Side-chain changes in an antibody Fv against a Microbacterium SH3b domain-containing protein

An asparagine projected from a target helix in the middle of the site, within reach of both antibody chains. The target was an SH3b domain-containing protein from Microbacterium, possibly just one domain of it. Every structure and binding verdict here came from computation, and none from experiment.

Target sequence: MVPSVPDATTVDPAYQLQANLVVTAYKICTGLNGYRTKLGALPESLTVSDDGRISGPGGTLSVVLPAYMRISYVPNAPDGTAYVTVADSESGMAMSCVKSGEQGWIANN

Starting Fv, heavy and light variable domains: VH: EVQLVESGGGLVQPGGSLRLSCAASGFTFSDYQMHWVRQAPGKGLEWVASIFPPISLISYADSVKGRFTISADTSKNTAYLQMNSLRAEDTAVYYCARDDSFKFDYWGQGTLVTVSS VL: DIQMTQSPSSLSASVGDRVTITCRASQSISSGLAWYQQKPGKAPKLLIYSASFLQSGVPSRFSGSRSGTDFTLTISSLQPEDFATYYCQQTWSNPLTFGQGTKVEIK

Predicted starting complex, target first:
């Protein structure tokens, strides 16, 4: 279960243990939003270079993926949504974001 | 050119308060986590606090919880550390550091906080 | 909390020596480990991130490796500018923690 966005003064203990995962997922999802805004569509695919840069056909996101994390990107799910899942490669802990139609990115478990 | 400049250190009595500032330039401040790390004289590094400003994601070391407050003003590209109820063991050089994909790639020069009677 | 046990606490070495410094994590941290160099009166400088990746501008004589929860920083041929204190840091989960440091001194 992905916790709600924390307030400015405190952090839920679940966020504190996995702050790196939350920050990475946020950056990827906002970067995809920026890509869509600039180019008119989400990328068909994403590639990750050896140094962690994340690119689609029309350009590179500003975020760098740490070596121990992986992403999974589904640009066109059957329900009309797009999914990005960010996971630690060894523990399997993950966080995802979802874009559905006109809705912005929503963090999910 | 990325720069981080700490300020606000000084001499303070136990129980007192200080506010440290970390002025950032040369990068988009809201894209990065910012951290405070301290180093007592002749000792090693101790992480103190972090913030990711866009969602106000904040963490503290147990040694400072309830006494220190990290914050940021993205319009000024500045992070802050409000230190209350200071103790002798808080005496240290306080660094701010930028976190780029879980590595502290840029650090400021540090500001000295001395807590002494 | 994750404790980082760094060894040795200090060592003496000559220019040209191969130097090895180790850190052990008290639990799995994946590859979430960074190495820093610090000279007196200066802020730390990042050397290695994600256990084994060399930061831009860092000489190739520095390398990092991982075996389970054991991490190693190696300087293949020590240079005069490498006399400093070295710290490991786990970057996997909060609270972030550093090893106690290894001082590398001139023999």
């Amino acid at each position: 279960m992905v916790p709600s966005v924390p307030d400015a003064t405190t952090v839920d203990p679940a966020y504190q243990l996995q702050a790196n995962l939350v920050v990475t997922a946020y950056k990827i999802c906002t970067g995809l939003n920026g890509y869509r805004t600039k180019l008119g569509a989400l990328p068909e695919s994403l590639t990750v270079s050896d140094d962690g840069r994340i690119s689609g056909p029309g350009g590179t996101l500003s975020v760098v993926l740490p070596a121990y994390m992986r992403i999974s990107y589904v640009p066109n799910a059957p329900d009309g949504t797009a999914y990005v899942t960010v996971a630690d490669s060894e523990s399997g802990m993950a966080m995802s974001c979802v874009k559905s139609g006109e809705q912005g990115w929503i963090a999910n478990n | 050119e990325v720069q981080l400049v700490e300020s606000g250190g000084g001499l303070v009595q136990p129980g007192g308060s200080l506010r440290l500032s970390c002025a950032a330039s040369g990068f988009t401040f809201s894209d990065y986590q910012m951290h405070w790390v301290r180093q007592a004289p002749g000792k090693g590094l101790e992480w103190v606090a972090s913030i990711f400003p866009p969602i106000s994601l904040i963490s503290y070391a147990d040694s400072v919880k309830g006494r220190f407050t990290i914050s940021a003003d993205t319009s000024k590209n500045t992070a802050y550390l409000q230190m209350n109820s200071l103790r002798a063991e808080d005496t240290a050089v306080y660094y701010c550091a930028r976190d780029d994909s879980f590595k502290f790639d840029y650090w400021g020069q540090g500001t000295l906080v001395t807590v002494s009677s | 909390d994750i404790q980082m046990t760094q060894s040795p606490s200090s060592l003496s070495a000559s220019v040209g020596d191969r130097v090895t410094i180790t850190c052990r994590a008290s639990q799995s941290i994946s590859s979430g480990l960074a190495w820093y160099q610090q000279k007196p009166g200066k802020a730390p400088k990042l050397l290695i991130y994600s256990a084994s990746f060399l930061q831009s501008g860092v000489p190739s004589r520095f390398s990092g490796s991982r075996s389970g929860t054991d991490f190693t920083l190696t300087i293949s041929s020590l240079q005069p500018e490498d006399f400093a204190t070295y710290y490991c840091q786990q970057t996997w989960s909060n609270p972030l923690t550093f090893g106690q440091g290894t001082k590398v001194e001139i023999k």

Numbering ran sequentially along each chain, and binder residues are marked heavy or light. At the start, target Asn20 hydrogen-bonded to the backbone of light Thr91 and Trp92 and lay against heavy Phe102. CDR-H2 covered target Ala19, Val22, Val23, Tyr26 and Lys27, while the light chain reached the loops bearing Ala67, Tyr68 and Glu90. Each design was compared with the parent sequence, the best up to that point.

The first design, light W92L + S93R, came out ahead in the prediction. In CDR-L3, light Leu92 kept the backbone bond to target Asn20 and the contact with Tyr68, and also reached Glu90. Light Arg93 rested against target Gln18, where serine had only grazed Leu17 and Asn20. These gains may have offset the lost salt bridge between light Arg66 and target Glu90. Both changes entered the parent sequence.

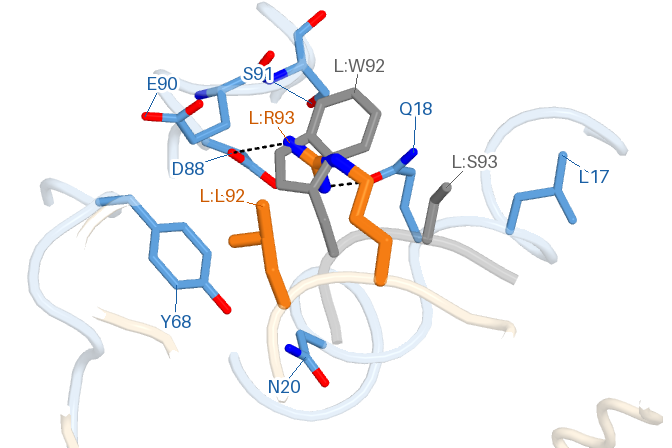
Light W92L + S93R near target Gln18, Asn20, Tyr68 and Glu90, with old side chains gray, new ones orange and target residues blue. Only one of the repeated predictions is pictured each time, with dashes for its possible hydrogen bonds; the text counts only contacts that most of the models share.

With heavy I55T + light S28L, the modelled interface deteriorated sharply. Heavy Ile55 in CDR-H2 had lain against target Tyr26 and made a backbone bond with Ala8; the smaller, more polar threonine met Val2 instead. Light Leu28, lacking a hydroxyl, lost the serine's hydrogen bond to target Glu90, and the pose shifted.

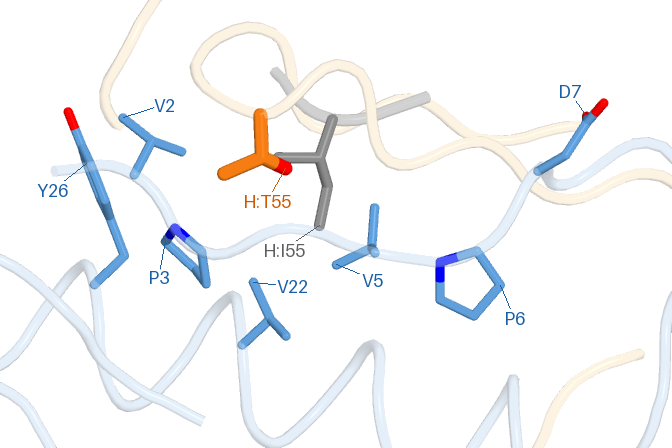
Heavy I55T with target Val2, Val5, Val22 and Tyr26.

Light S30H + T91H left predicted affinity about level. Light His30 in CDR-L1 added a hydrogen bond to target Glu90, light His91 kept the backbone bond to Asn20, and heavy Phe102 gained Val23. The contacts did not explain the lack of benefit, and the parent sequence stayed.

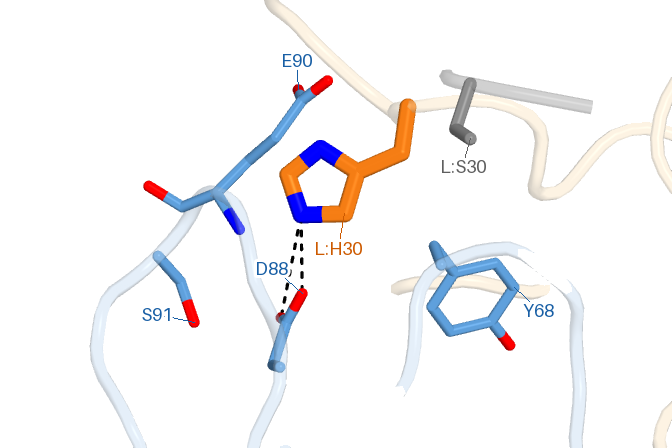
Light S30H beside target Tyr68, Asp88 and Glu90.

Light S30H + S31D was expected to be a stronger binder. Light His30 spread across target Ala67 as well as Tyr68 and Glu90, plausibly because its ring offered more surface than serine. Light Asp31 only skimmed target Ala67 and Tyr68. Since S30H had brought no gain with a different partner, it could not take sole credit. Both changes were carried forward.

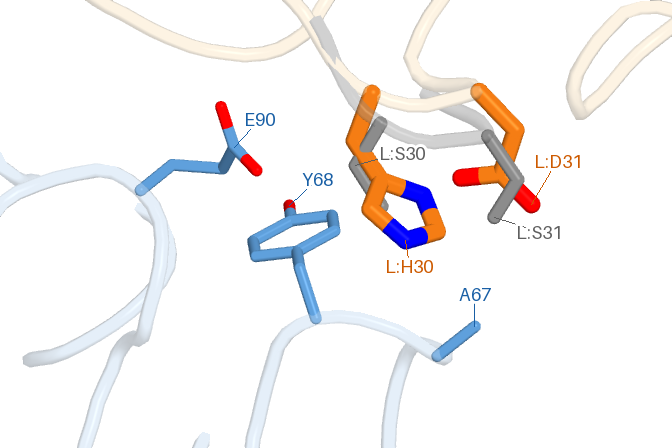
Light S30H + S31D with target Ala67, Tyr68 and Glu90.

Heavy I55E + light R93D fell far behind in the prediction. The complex could not be placed reliably, so the new contacts were unknown. One carboxylate replaced an isoleucine that had touched target Val5 and Tyr26, and the other replaced an arginine near Glu90. Either lost hydrophobic contact or charge repulsion could have been responsible.

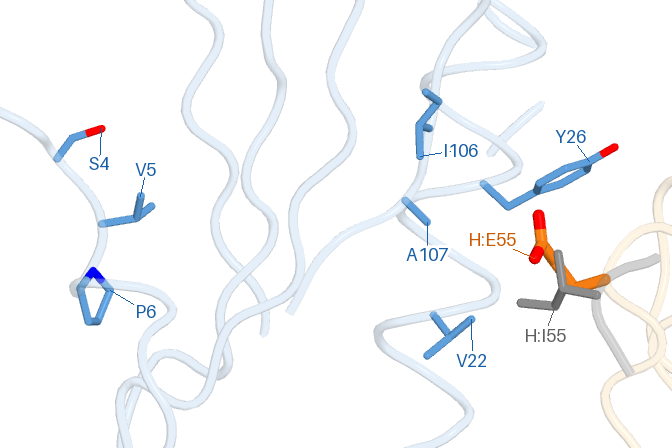
Heavy I55E among target Val5, Val22 and Tyr26.

Predicted affinity decreased steeply for heavy P54M + F102G. Heavy Met54 met target Tyr26 as proline had, but glycine at heavy 102 in CDR-H3 left no side chain to cover Asn20 and Pro66. The backbone bond from light Leu92 to target Asn20 also went, as did the contact of heavy Phe52 with Lys27. The missing ring seemed the likelier cause.

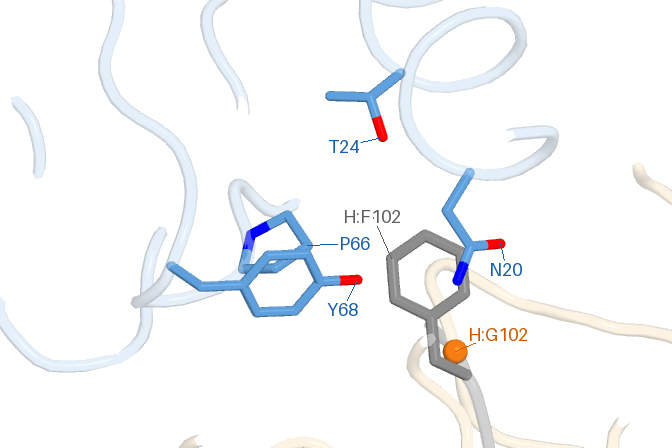
Heavy F102G with target Asn20, Thr24, Pro66 and Tyr68.

Heavy F102N + light N94Y was expected to be a much weaker binder. Heavy Asn102 merely brushed target Asn20, Pro66 and Tyr68, apparently a poor substitute for a broad nonpolar ring. Light Tyr94 leaned on target Ala19 but gave up the backbone bond that asparagine had made with Leu17. Light Ser28 also lost its bond to target Glu90.

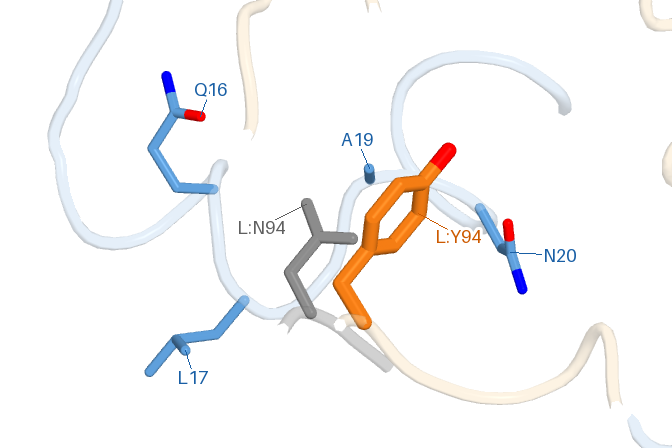
Light N94Y beside target Gln16, Leu17, Ala19 and Asn20.

For light T91P + L92I, the modelled interface deteriorated. Both backbone bonds to target Asn20 survived, but light Ile92 touched Tyr68 without reaching Glu90. Proline and a beta-branched residue may have constrained CDR-L3 unfavorably, and a new salt bridge from light Arg93 to target Asp88 did not rescue the design.

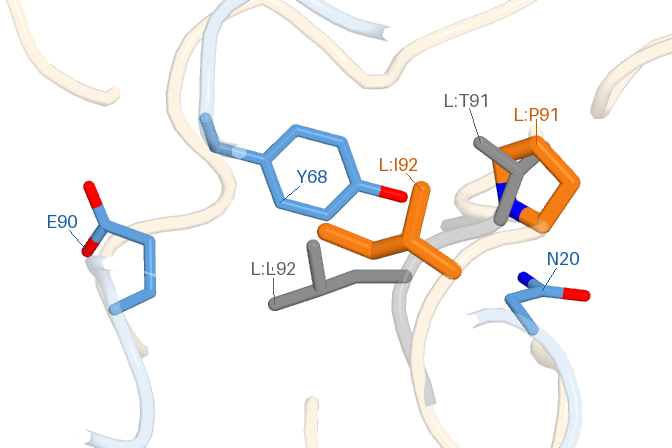
Light T91P + L92I with target Asn20, Tyr68 and Glu90.

Heavy S56K + F102W came out behind in the prediction. Heavy Trp102 retained target Asn20 and Pro66 and added Val23 and Thr24, while heavy Lys56 scarcely reached Ala8. Light Ser28 lost its bond to target Glu90. The setback was milder than in the designs with small residues at heavy 102, suggesting that an aromatic ring suited the spot, though wider contact did not ensure a gain.

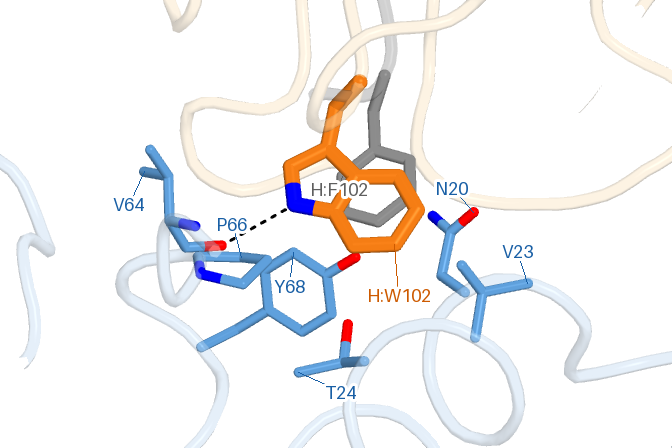
Heavy F102W with target Asn20, Val23, Thr24 and Pro66.

Predicted affinity decreased with light D31N + N94Y. Light Tyr94 again traded the backbone bond with target Leu17 for contact with Ala19, and light Asn31 stayed peripheral. The pose moved: light His30 and Arg93 gained polar links to target Glu90, but light Ser28 lost its own and His30 left Ala67. The bulky tyrosine was a suspect, though never tested alone.

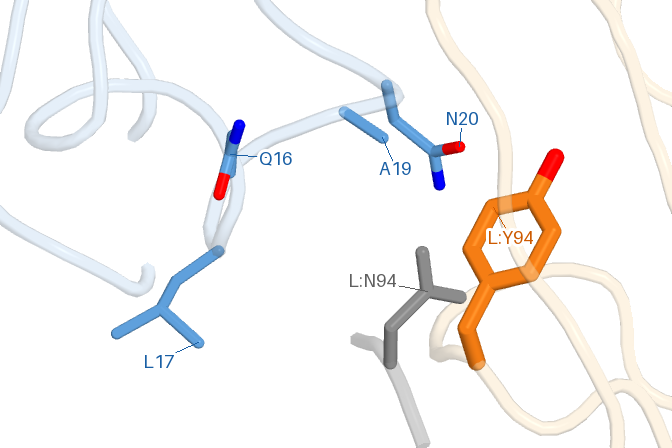
Light N94Y with target Gln16, Leu17, Ala19 and Asn20.

Heavy I55E + light L92Y was expected to bind far more weakly. Heavy Glu55 lay against target Val22 and Tyr26, a largely nonpolar setting that was probably costly for a charge. Light Tyr92 kept target Asn20 and Tyr68 but exchanged Glu90 for Leu17. As the Fv shifted, heavy Phe52 left target Lys27, light Ser28 left Glu90 and light His30 left Ala67.

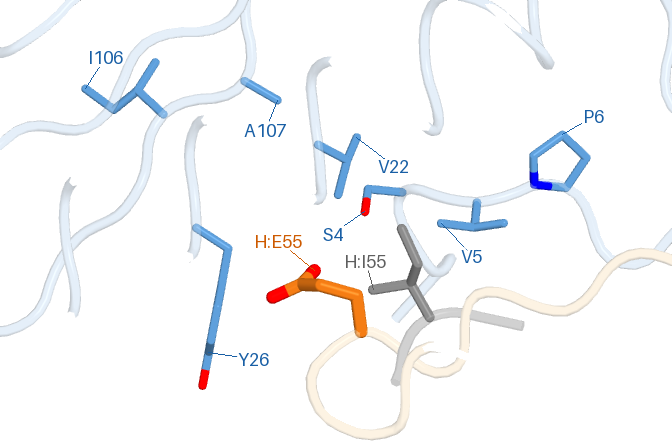
Heavy I55E near target Val5, Val22 and Tyr26.

With light T91H + N94H, the modelled interface improved. Light His91 kept the backbone bond to target Asn20 and added a side-chain hydrogen bond, not seen when this change accompanied S30H. Light His94 settled against target Ala19 in place of the Leu17 backbone bond, and heavy Phe102 gained Val23. A closer fit around the helix was a reasonable explanation. Both histidines joined the parent sequence.

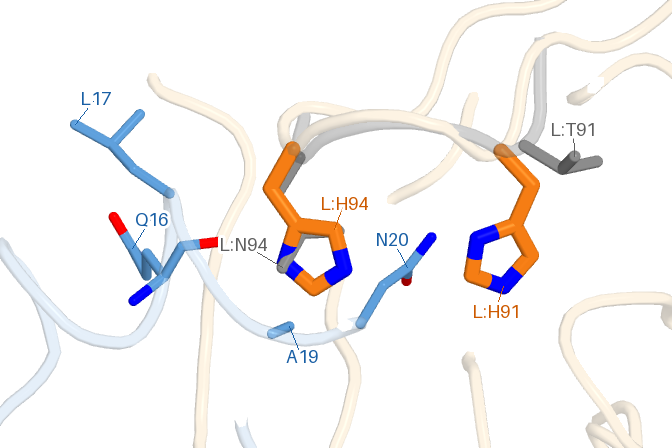
Light T91H + N94H with target Gln16, Leu17, Ala19 and Asn20.

Heavy S56P + light H94N finished roughly even in the prediction. Heavy Pro56 had only marginal contact with target Ala8. The restored light Asn94 left target Ala19 and hydrogen-bonded to the backbone of Gln16 and Leu17. Either residue at light 94 thus seemed workable, hinting that His91 mattered more in the previous gain. The parent sequence was retained.

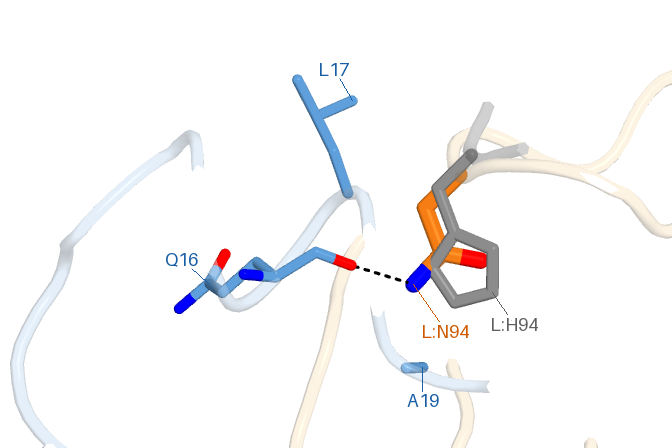
Light H94N beside target Gln16, Leu17 and Ala19.

Heavy S101W + light L92W lowered predicted affinity greatly. Heavy Trp101 reached target Lys27, Val63 and Val64, where serine had hardly met Val64, and light Trp92 matched the leucine's contacts. However, heavy Phe102 lost target Val23 and light Ser28 lost Glu90. The added bulk may have disturbed neighboring residues.

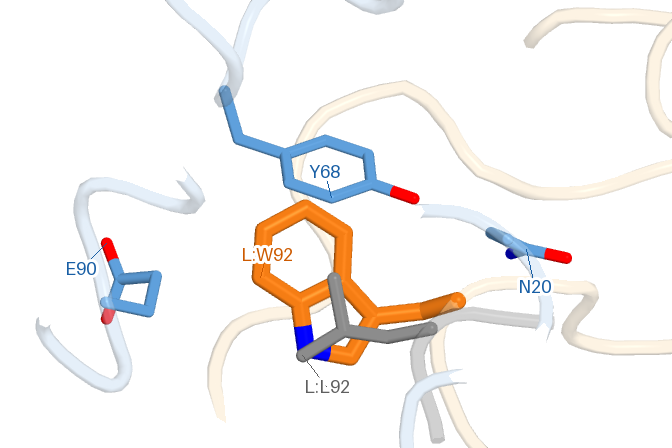
Light L92W with target Asn20, Tyr68 and Glu90.

The modelled interface deteriorated badly with heavy F102A + light H94L. Heavy Ala102 gave up the ring's hold on target Asn20, Val23 and Pro66, and light Leu94 met Gln16 instead of Ala19. Heavy Gln33 lost target Val23, and the bond from light Leu92 to Asn20 vanished, as it had with Gly102. This suggested that the ring also supported nearby contacts.

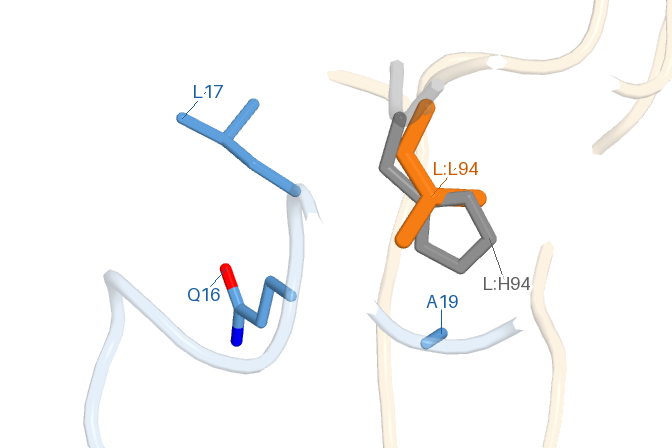
Light H94L with target Gln16, Leu17 and Ala19.

Light H30F + R93Y came out far behind in the prediction. Light Phe30 kept only target Glu90, losing Ala67 and Tyr68, while light Tyr93 engaged Pro13, Ala14 and Leu17, which arginine had touched lightly or not at all. The pose shifted, and the side-chain bond from light His91 to target Asn20 was lost. The new rings may have drawn the Fv out of position.

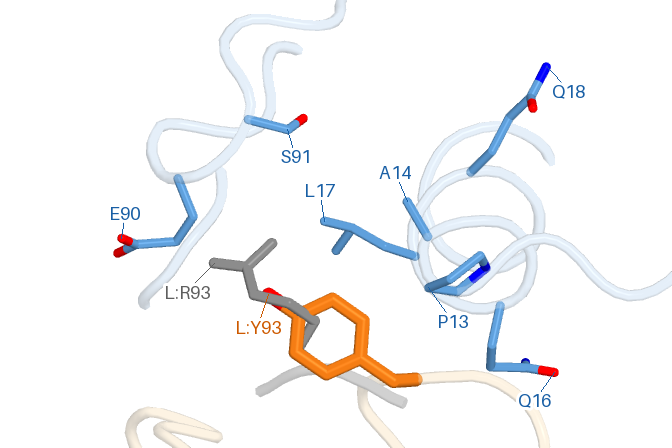
Light R93Y with target Pro13, Ala14, Leu17 and Glu90.

The best design overall carried light S30H + S31D + T91H + W92L + S93R + N94H with an unchanged heavy chain. It was expected to be a much stronger binder than the starting Fv, and its interface was modelled with confidence.

Final sequence: VH: EVQLVESGGGLVQPGGSLRLSCAASGFTFSDYQMHWVRQAPGKGLEWVASIFPPISLISYADSVKGRFTISADTSKNTAYLQMNSLRAEDTAVYYCARDDSFKFDYWGQGTLVTVSS VL: DIQMTQSPSSLSASVGDRVTITCRASQSIHDGLAWYQQKPGKAPKLLIYSASFLQSGVPSRFSGSRSGTDFTLTISSLQPEDFATYYCQQHLRHPLTFGQGTKVEIK

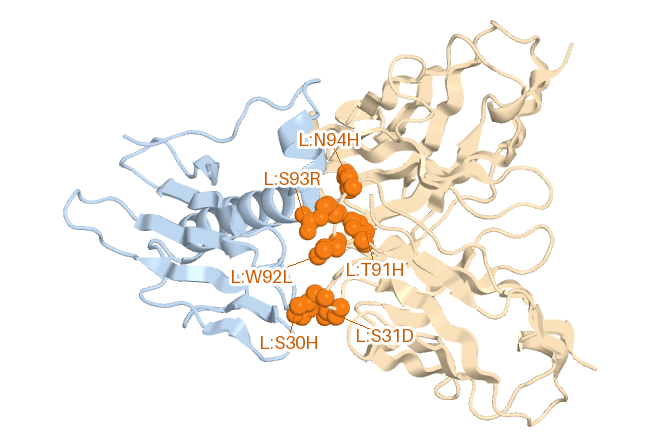
The final complex, with the target pale blue, the binder pale orange and side chains that differ from the start as orange spheres.

Because changes came in pairs, preferences at single positions remained inferences. The predictions favored enclosing target Asn20 with backbone bonds from light 91 and 92, a hydrogen-bonding histidine at light 91, and phenylalanine at heavy 102, which also covered Val23 and Pro66. They favored keeping hydrophobic heavy Phe52, Pro54, Ile55 and Leu57 along the helix from target Ala19 to Lys27. On the loops bearing target Ala67, Tyr68 and Glu90, they favored a hydroxyl at light 28, histidine at light 30 alongside Asp31, and leucine at light 92 alongside Arg93. Light 94 accepted histidine or asparagine.

The predictions argued against small residues at heavy 102, polar or acidic ones at heavy 55, aspartate at light 93, and large aromatics at heavy 101 or light 92 to 94. New contacts at the rim seldom helped in the models when established ones around target Asn20, Val23 and Glu90 were lost.